Substitutions in a nanobody against the XerC core-binding domain

The target is the core-binding domain of the tyrosine recombinase XerC from Bradyrhizobium diazoefficiens. The site is a mostly helical surface where hydrophobic side chains lie among arginines.

Target sequence: PSIAQEMTRWLSHLGAERRLSPKTLEAYGRDLRQCLDFLCNHWGERVTLKRFAALEATDVRAFMAMRRADDIAGRSLMRALAGLRSFGRFLE

Starting nanobody: QLQLVESGGGLVQAGGSLRLSCTASGSADFMGWFRQGPGKEREFVAVIDWEDGFTYYVDSVKGRFTISRDNAKNTLYLQMNSLKSEDTAVYYCAAFSFSVSGQMYWGKGTRVTVSS

Structure prediction before any mutation:
Amino acid sequence: PSIAQEMTRWLSHLGAERRLSPKTLEAYGRDLRQCLDFLCNHWGERVTLKRFAALEATDVRAFMAMRRADDIAGRSLMRALAGLRSFGRFLE
Amino acid sequence: QLQLVESGGGLVQAGGSLRLSCTASGSADFMGWFRQGPGKEREFVAVIDWEDGFTYYVDSVKGRFTISRDNAKNTLYLQMNSLKSEDTAVYYCAAFSFSVSGQMYWGKGTRVTVSS
């Protein structure tokens, strides 16, 4: 299965099992897509499930540095981190 | 409802140190510190992943500030060394819990004043 298919499964799980609102699901989905776009550019290659499983702390720090530059108050930074951790656990 | 109570702020000379504490009434996925200086917007300082200990700092505090946690006491810390006048701010403890509808929680803040 592709990482895009797993994202869809993850968001469906959050909506059904955790009963998150559609607005909340859209926000988490957007955060994760932005993270995957960043990783693609950062790694210079397509983000597969195998490559994502090798995510390291330095990759996460680079993403946060990019997000902080684009987020004046830092309000969405913690949401993006929580979404990333939630997705990572979902894949295990 | 997650409650956060900060302590440890005060007046300190430039070059000095302070340790801030924040006790949480429940669990969170990430906790961190923000600060708001006079006439400025609130800005991110540091964050820690409560489970695995991953940390990230804003560049201006790297090497001077250390964020840490004590799981047994459900307490977040910020060790601030080599303080500068530009570190003067109200420091806010913040927490994010994915399982509590993705909500950010804020403490009331603790004031840090760095005199030259």

Numbering is sequential along each chain and follows no antibody scheme. All structures and binding changes are computed, and none has been checked by experiment. Each step makes substitutions in the current lead, the best nanobody so far, and is compared with it.

Step 1. F30W enlarges a binder ring that rests on target L81, A82 and R85. Computed binding goes down, and no reliable pose emerges. The indole is probably too bulky for this spot on the helix.

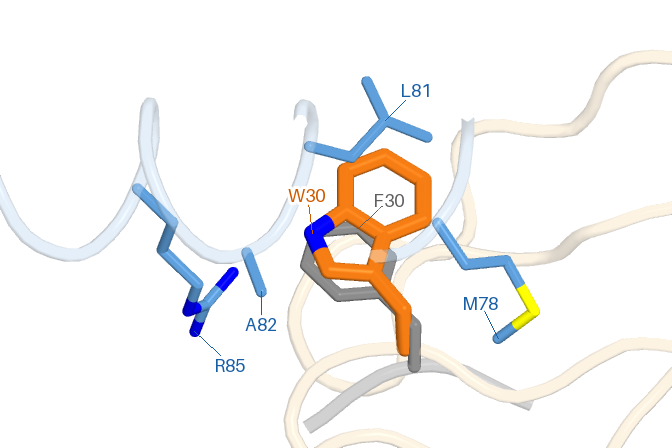
F30W beside target M78, L81, A82 and R85, with the old side chain gray, the new one orange and target residues blue. The close-ups each come from a single predicted structure, whose polar contacts are dashed; only those that persist from model to model count as bonds in the text.

Step 2. Y56R, S99N and G102R come together. Y56 lies against target R61 and M64 and hydrogen-bonds to the A65 backbone, while the other two graze target R18 and Y28. Computed binding drops, leaving the placement uncertain. An arginine beside target R61 may be repelled.

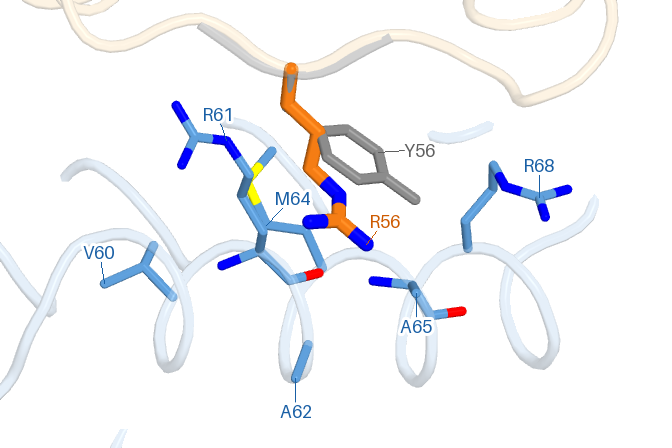
Y56R near target R61, M64 and A65.

Step 3. G32L, D49L and F98G alter a glycine near target M78, a salt bridge to target R85, and a ring touching target L14, Y28, A82 and S86. Computed binding falls, with no dependable complex. Either added crowding or lost contacts could be responsible.

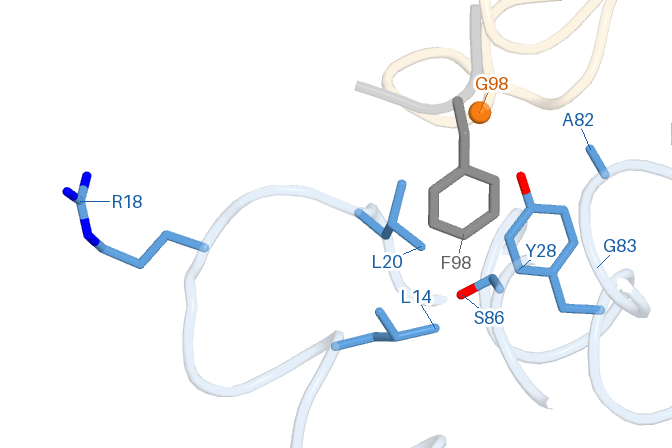
F98G among target L14, Y28, A82 and S86.

Step 4. F54Y, F96V and F98Y replace three phenylalanines. F54 meets target A57, V60 and R61; F96 meets target Y28, M78, R79 and A82; F98 shares Y28 and A82. Computed binding goes down, and the pose is unresolved. Valine may leave a gap, or the hydroxyls may be costly to bury.

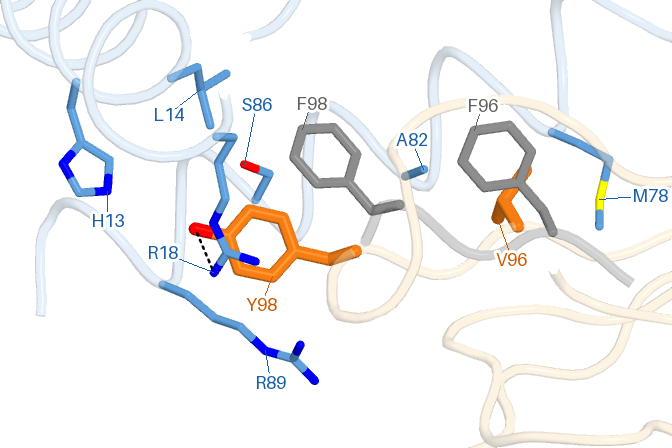
F98Y and F96V near target L14, M78, A82 and S86.

Step 5. M104Q puts an amide in place of a methionine lying against target M78. Computed binding goes up sharply, making this the current lead. Q104 only brushes target R75 and M78, while binder F30 gains contact with M78 and binder F44 with target R68. A polar residue here may let the other side chains settle more closely.

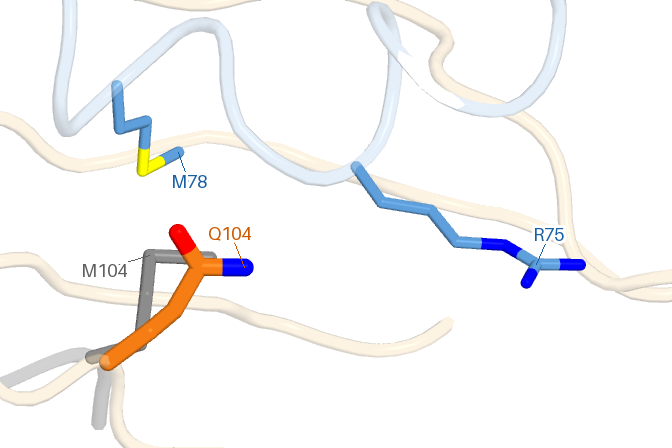
M104Q beside target R75 and M78.

Step 6. F30H, D49R and Y56R change the ring on target M78, L81, A82 and R85, the acid paired with R85, and the tyrosine on target R61 and M64. Computed binding falls steeply, without a trustworthy pose. New positive charges facing arginines are a plausible cause.

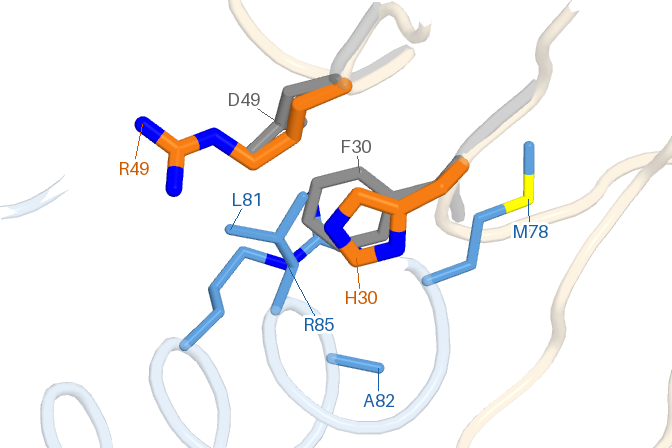
F30H and D49R near target M78, L81, A82 and R85.

Step 7. Y56R, A95F and S101T replace that same tyrosine, an alanine grazing target M78, and a serine whose backbone hydrogen-bonds to target T24. Computed binding goes far down, and the nanobody cannot be placed reliably. Repulsion at 56 or crowding at 95 could contribute.

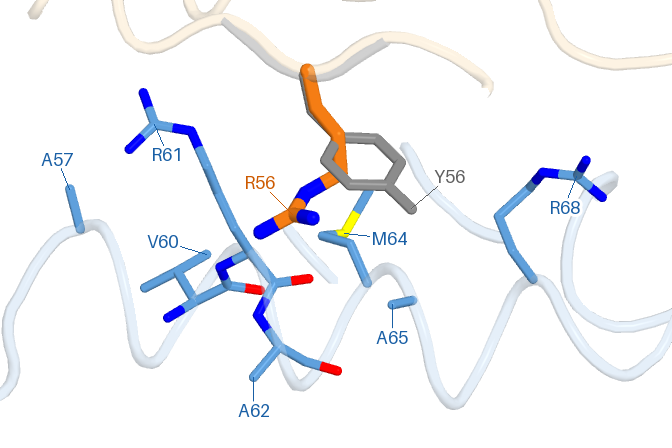
Y56R alongside target R61, M64, A65 and R68.

Step 8. T55G removes the side chain of a residue whose backbone hydrogen-bonds to target R61. Computed binding drops sharply, and no clear pose remains. Glycine could still make that bond, so its flexibility may be the problem, loosening the segment that carries binder F54 and Y56.

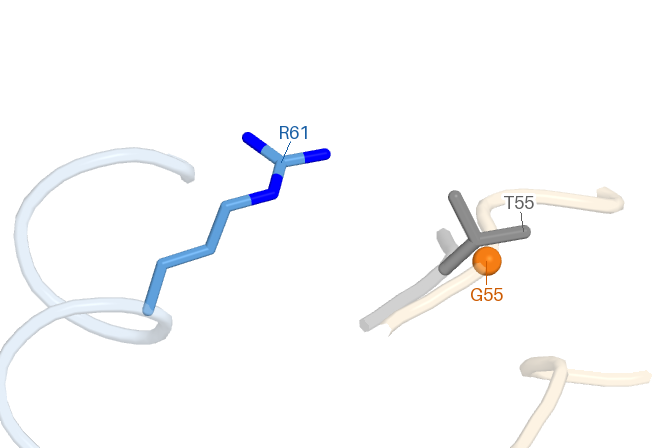
T55G beside target R61.

Step 9. F30M, Y56F and A95I alter the ring spanning target M78 to R85, the tyrosine bonded to target A65, and the alanine near M78. Computed binding is about unchanged, so the current lead stays. M30 keeps the same partners, F56 trades the hydrogen bond for packing, and I95 still only skims M78. Binder D52 pairs with target R85 as binder D29 and E51 release it. Preserved hydrophobic contact probably explains the tolerance.

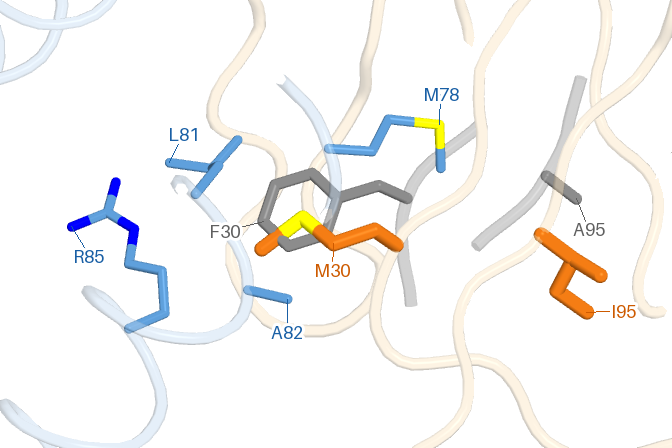
F30M and A95I near target M78, L81, A82 and R85.

Step 10. F54L, F98I and S101K replace the rings at target V60 and L14 and the serine bonded to target T24. A large fall in computed binding follows, with no settled pose. The smaller aliphatic side chains may fail to cover what the rings do.

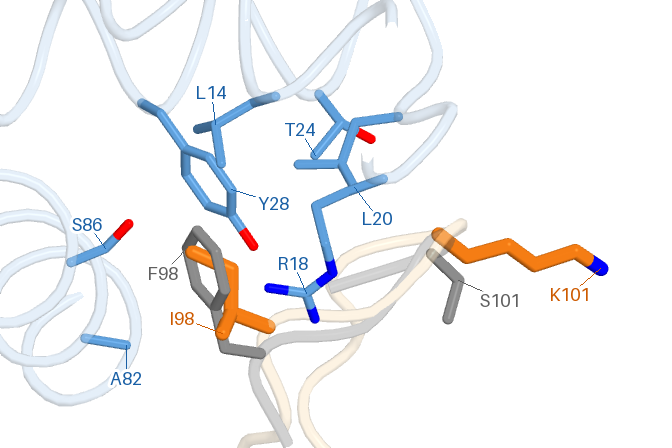
F98I and S101K near target L14, L20, T24 and Y28.

Step 11. D29E lengthens an acid that lies against target R85 and forms a salt bridge with it. Computed binding goes down. E29 finds no lasting partner, binder E51 loses its bridge to R85, and binder F30 leaves target M78, although Q104 now meets it. The charge is the same, so length appears to matter.

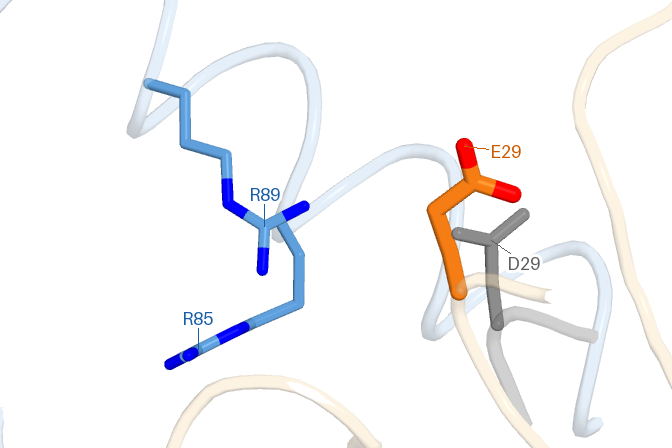
D29E beside target R85 and R89.

Step 12. A94Y, V100W and S101I enlarge two residues grazing target M78 and L20, along with the serine at target T24. Computed binding plunges, and the arrangement becomes uncertain. There may be too little room for the added bulk.

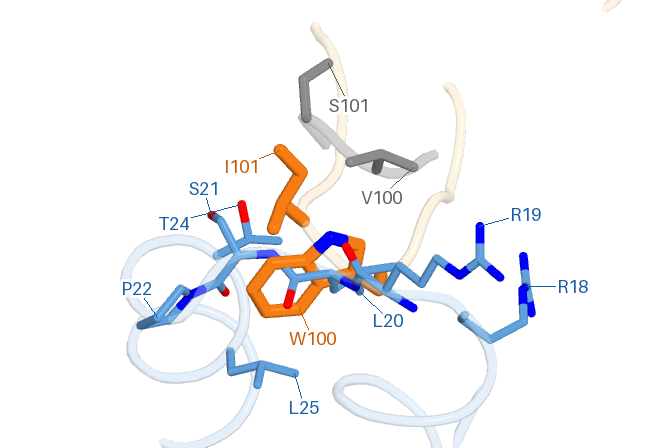
V100W and S101I near target L20, S21 and T24.

Step 13. D49K, F54L and Y56A reverse the charge facing target R85 and replace both rings touching target R61. Computed binding goes down heavily, with no credible pose. Repulsion and lost packing are both likely contributors.

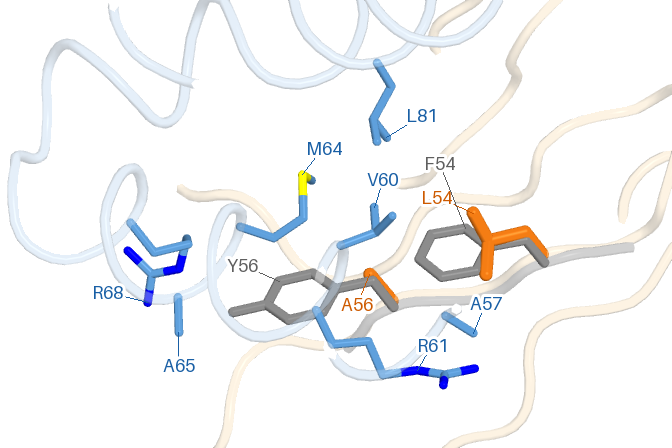
F54L and Y56A near target A57, V60, R61 and M64.

Step 14. F96G removes the ring set among target Y28, M78, R79 and A82. Computed binding falls a long way, and no firm pose is found. This lone substitution suggests that the ring is an anchor, though glycine may also loosen the loop.

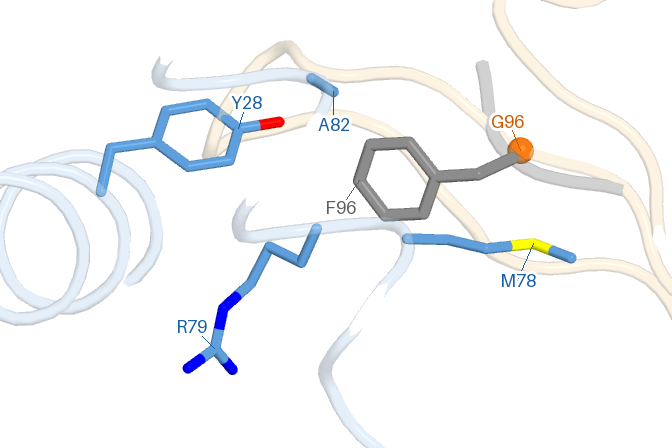
F96G among target Y28, M78, R79 and A82.

Step 15. T55Q, F96Y and S101N change that same ring and the residues whose backbones bond to target R61 and T24. Computed binding goes up, and all three enter the current lead. Both backbone bonds persist, Y96 hydrogen-bonds to target Y28 while retaining its other partners, and N101 bonds to target S21. The new polar contacts may help, but no substitution can be credited individually.

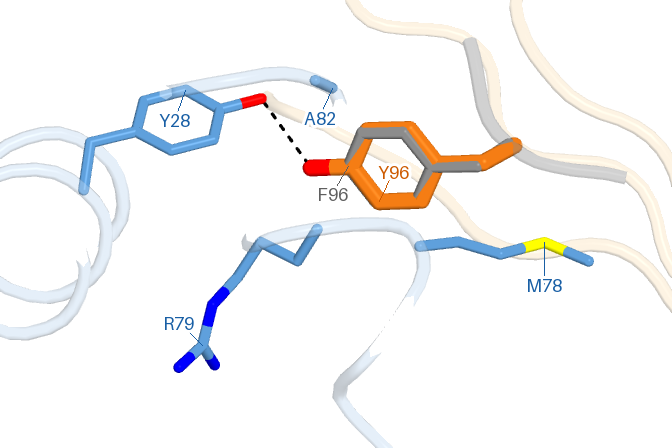
F96Y among target Y28, M78, R79 and A82.

Step 16. D29E, G32F and S99Q replace the acid paired with target R85 and two residues lightly touching target M78 and L20. Computed binding drops steeply. E29 switches to target R89, F32 presses on target M78 and L81, and Q99 has no stable contact. Binder V47 and D49 lose packing on M78 and R85, respectively, suggesting that the new contacts displace better ones.

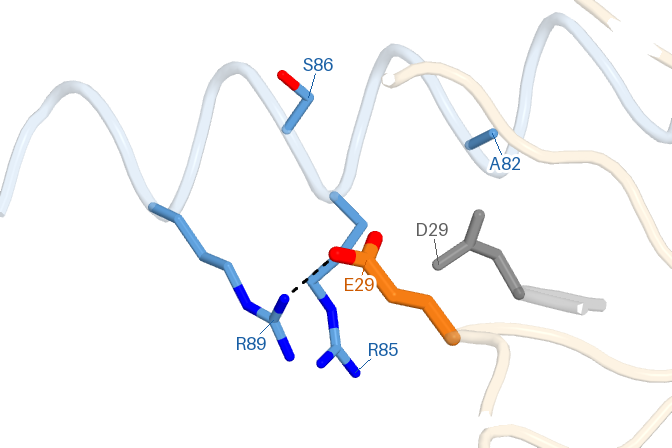
D29E near target A82, R85, S86 and R89.

Step 17. Q103K adds a positive charge at a position with no persistent target contact. Computed binding rises, and this becomes the current lead. K103 has no steady partner either, so the contacts do not explain the gain.

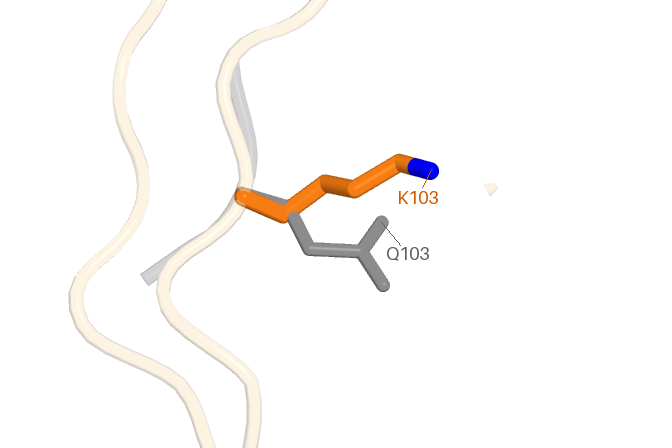
Q103K, with no target residue close enough to be drawn.

Step 18. Y96A, F98I and V100S replace both rings touching target Y28 and a valine joined backbone to backbone with target S21. Computed binding goes far down. A96 retains only target M78, I98 loses target R18 and A82, and S100 loses the hydrogen bond. Binder N101 and Q104 gain contacts, but the reduced packing probably outweighs them.

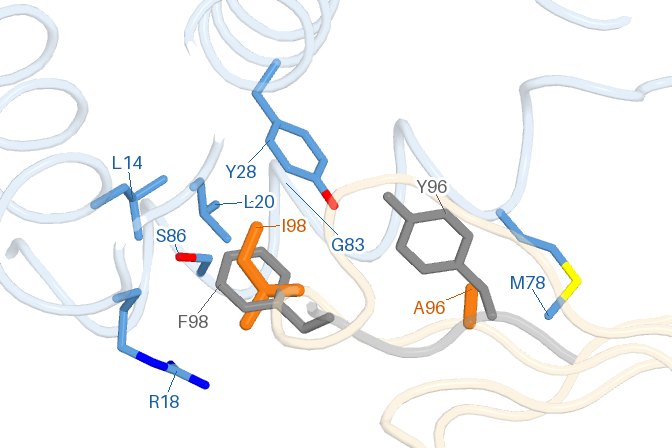
F98I and Y96A near target L14, L20, Y28 and M78.

The best design is the lead from step 17, carrying T55Q, F96Y, S101N, Q103K and M104Q. Its computed binding is far above that of the start, and its interface is predicted with confidence.

Final nanobody: QLQLVESGGGLVQAGGSLRLSCTASGSADFMGWFRQGPGKEREFVAVIDWEDGFQYYVDSVKGRFTISRDNAKNTLYLQMNSLKSEDTAVYYCAAYSFSVNGKQYWGKGTRVTVSS

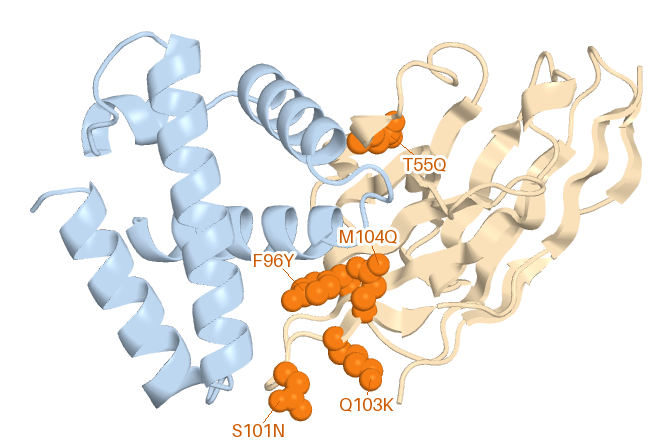
The final complex, with the target pale blue, the binder pale orange and side chains that differ from the start as orange spheres.

The predictions favor a binder that covers the target's helices with large hydrophobic side chains. Binder Y96 and F98 share target Y28, F30 covers M78, L81 and A82, and F54 and Y56 line the helix around R61. Single substitutions argue for keeping a ring at 96 and avoiding tryptophan at 30. Support for the other rings comes from combined changes, as does the tolerance for methionine at 30 and phenylalanine at 56.

Around this core, the predictions favor acids facing the target's arginines: binder D29 and D49 at R85, and E51 at R89, with aspartate preferred over glutamate at 29. They also favor glutamine at 104, lysine at 103 and intact backbone hydrogen bonds from 55 and 101. They disfavor glycine at 55 or 96 and, judging from combinations, positive charge at 49 or 56, smaller side chains at 54 or 98, and bulky ones at 32.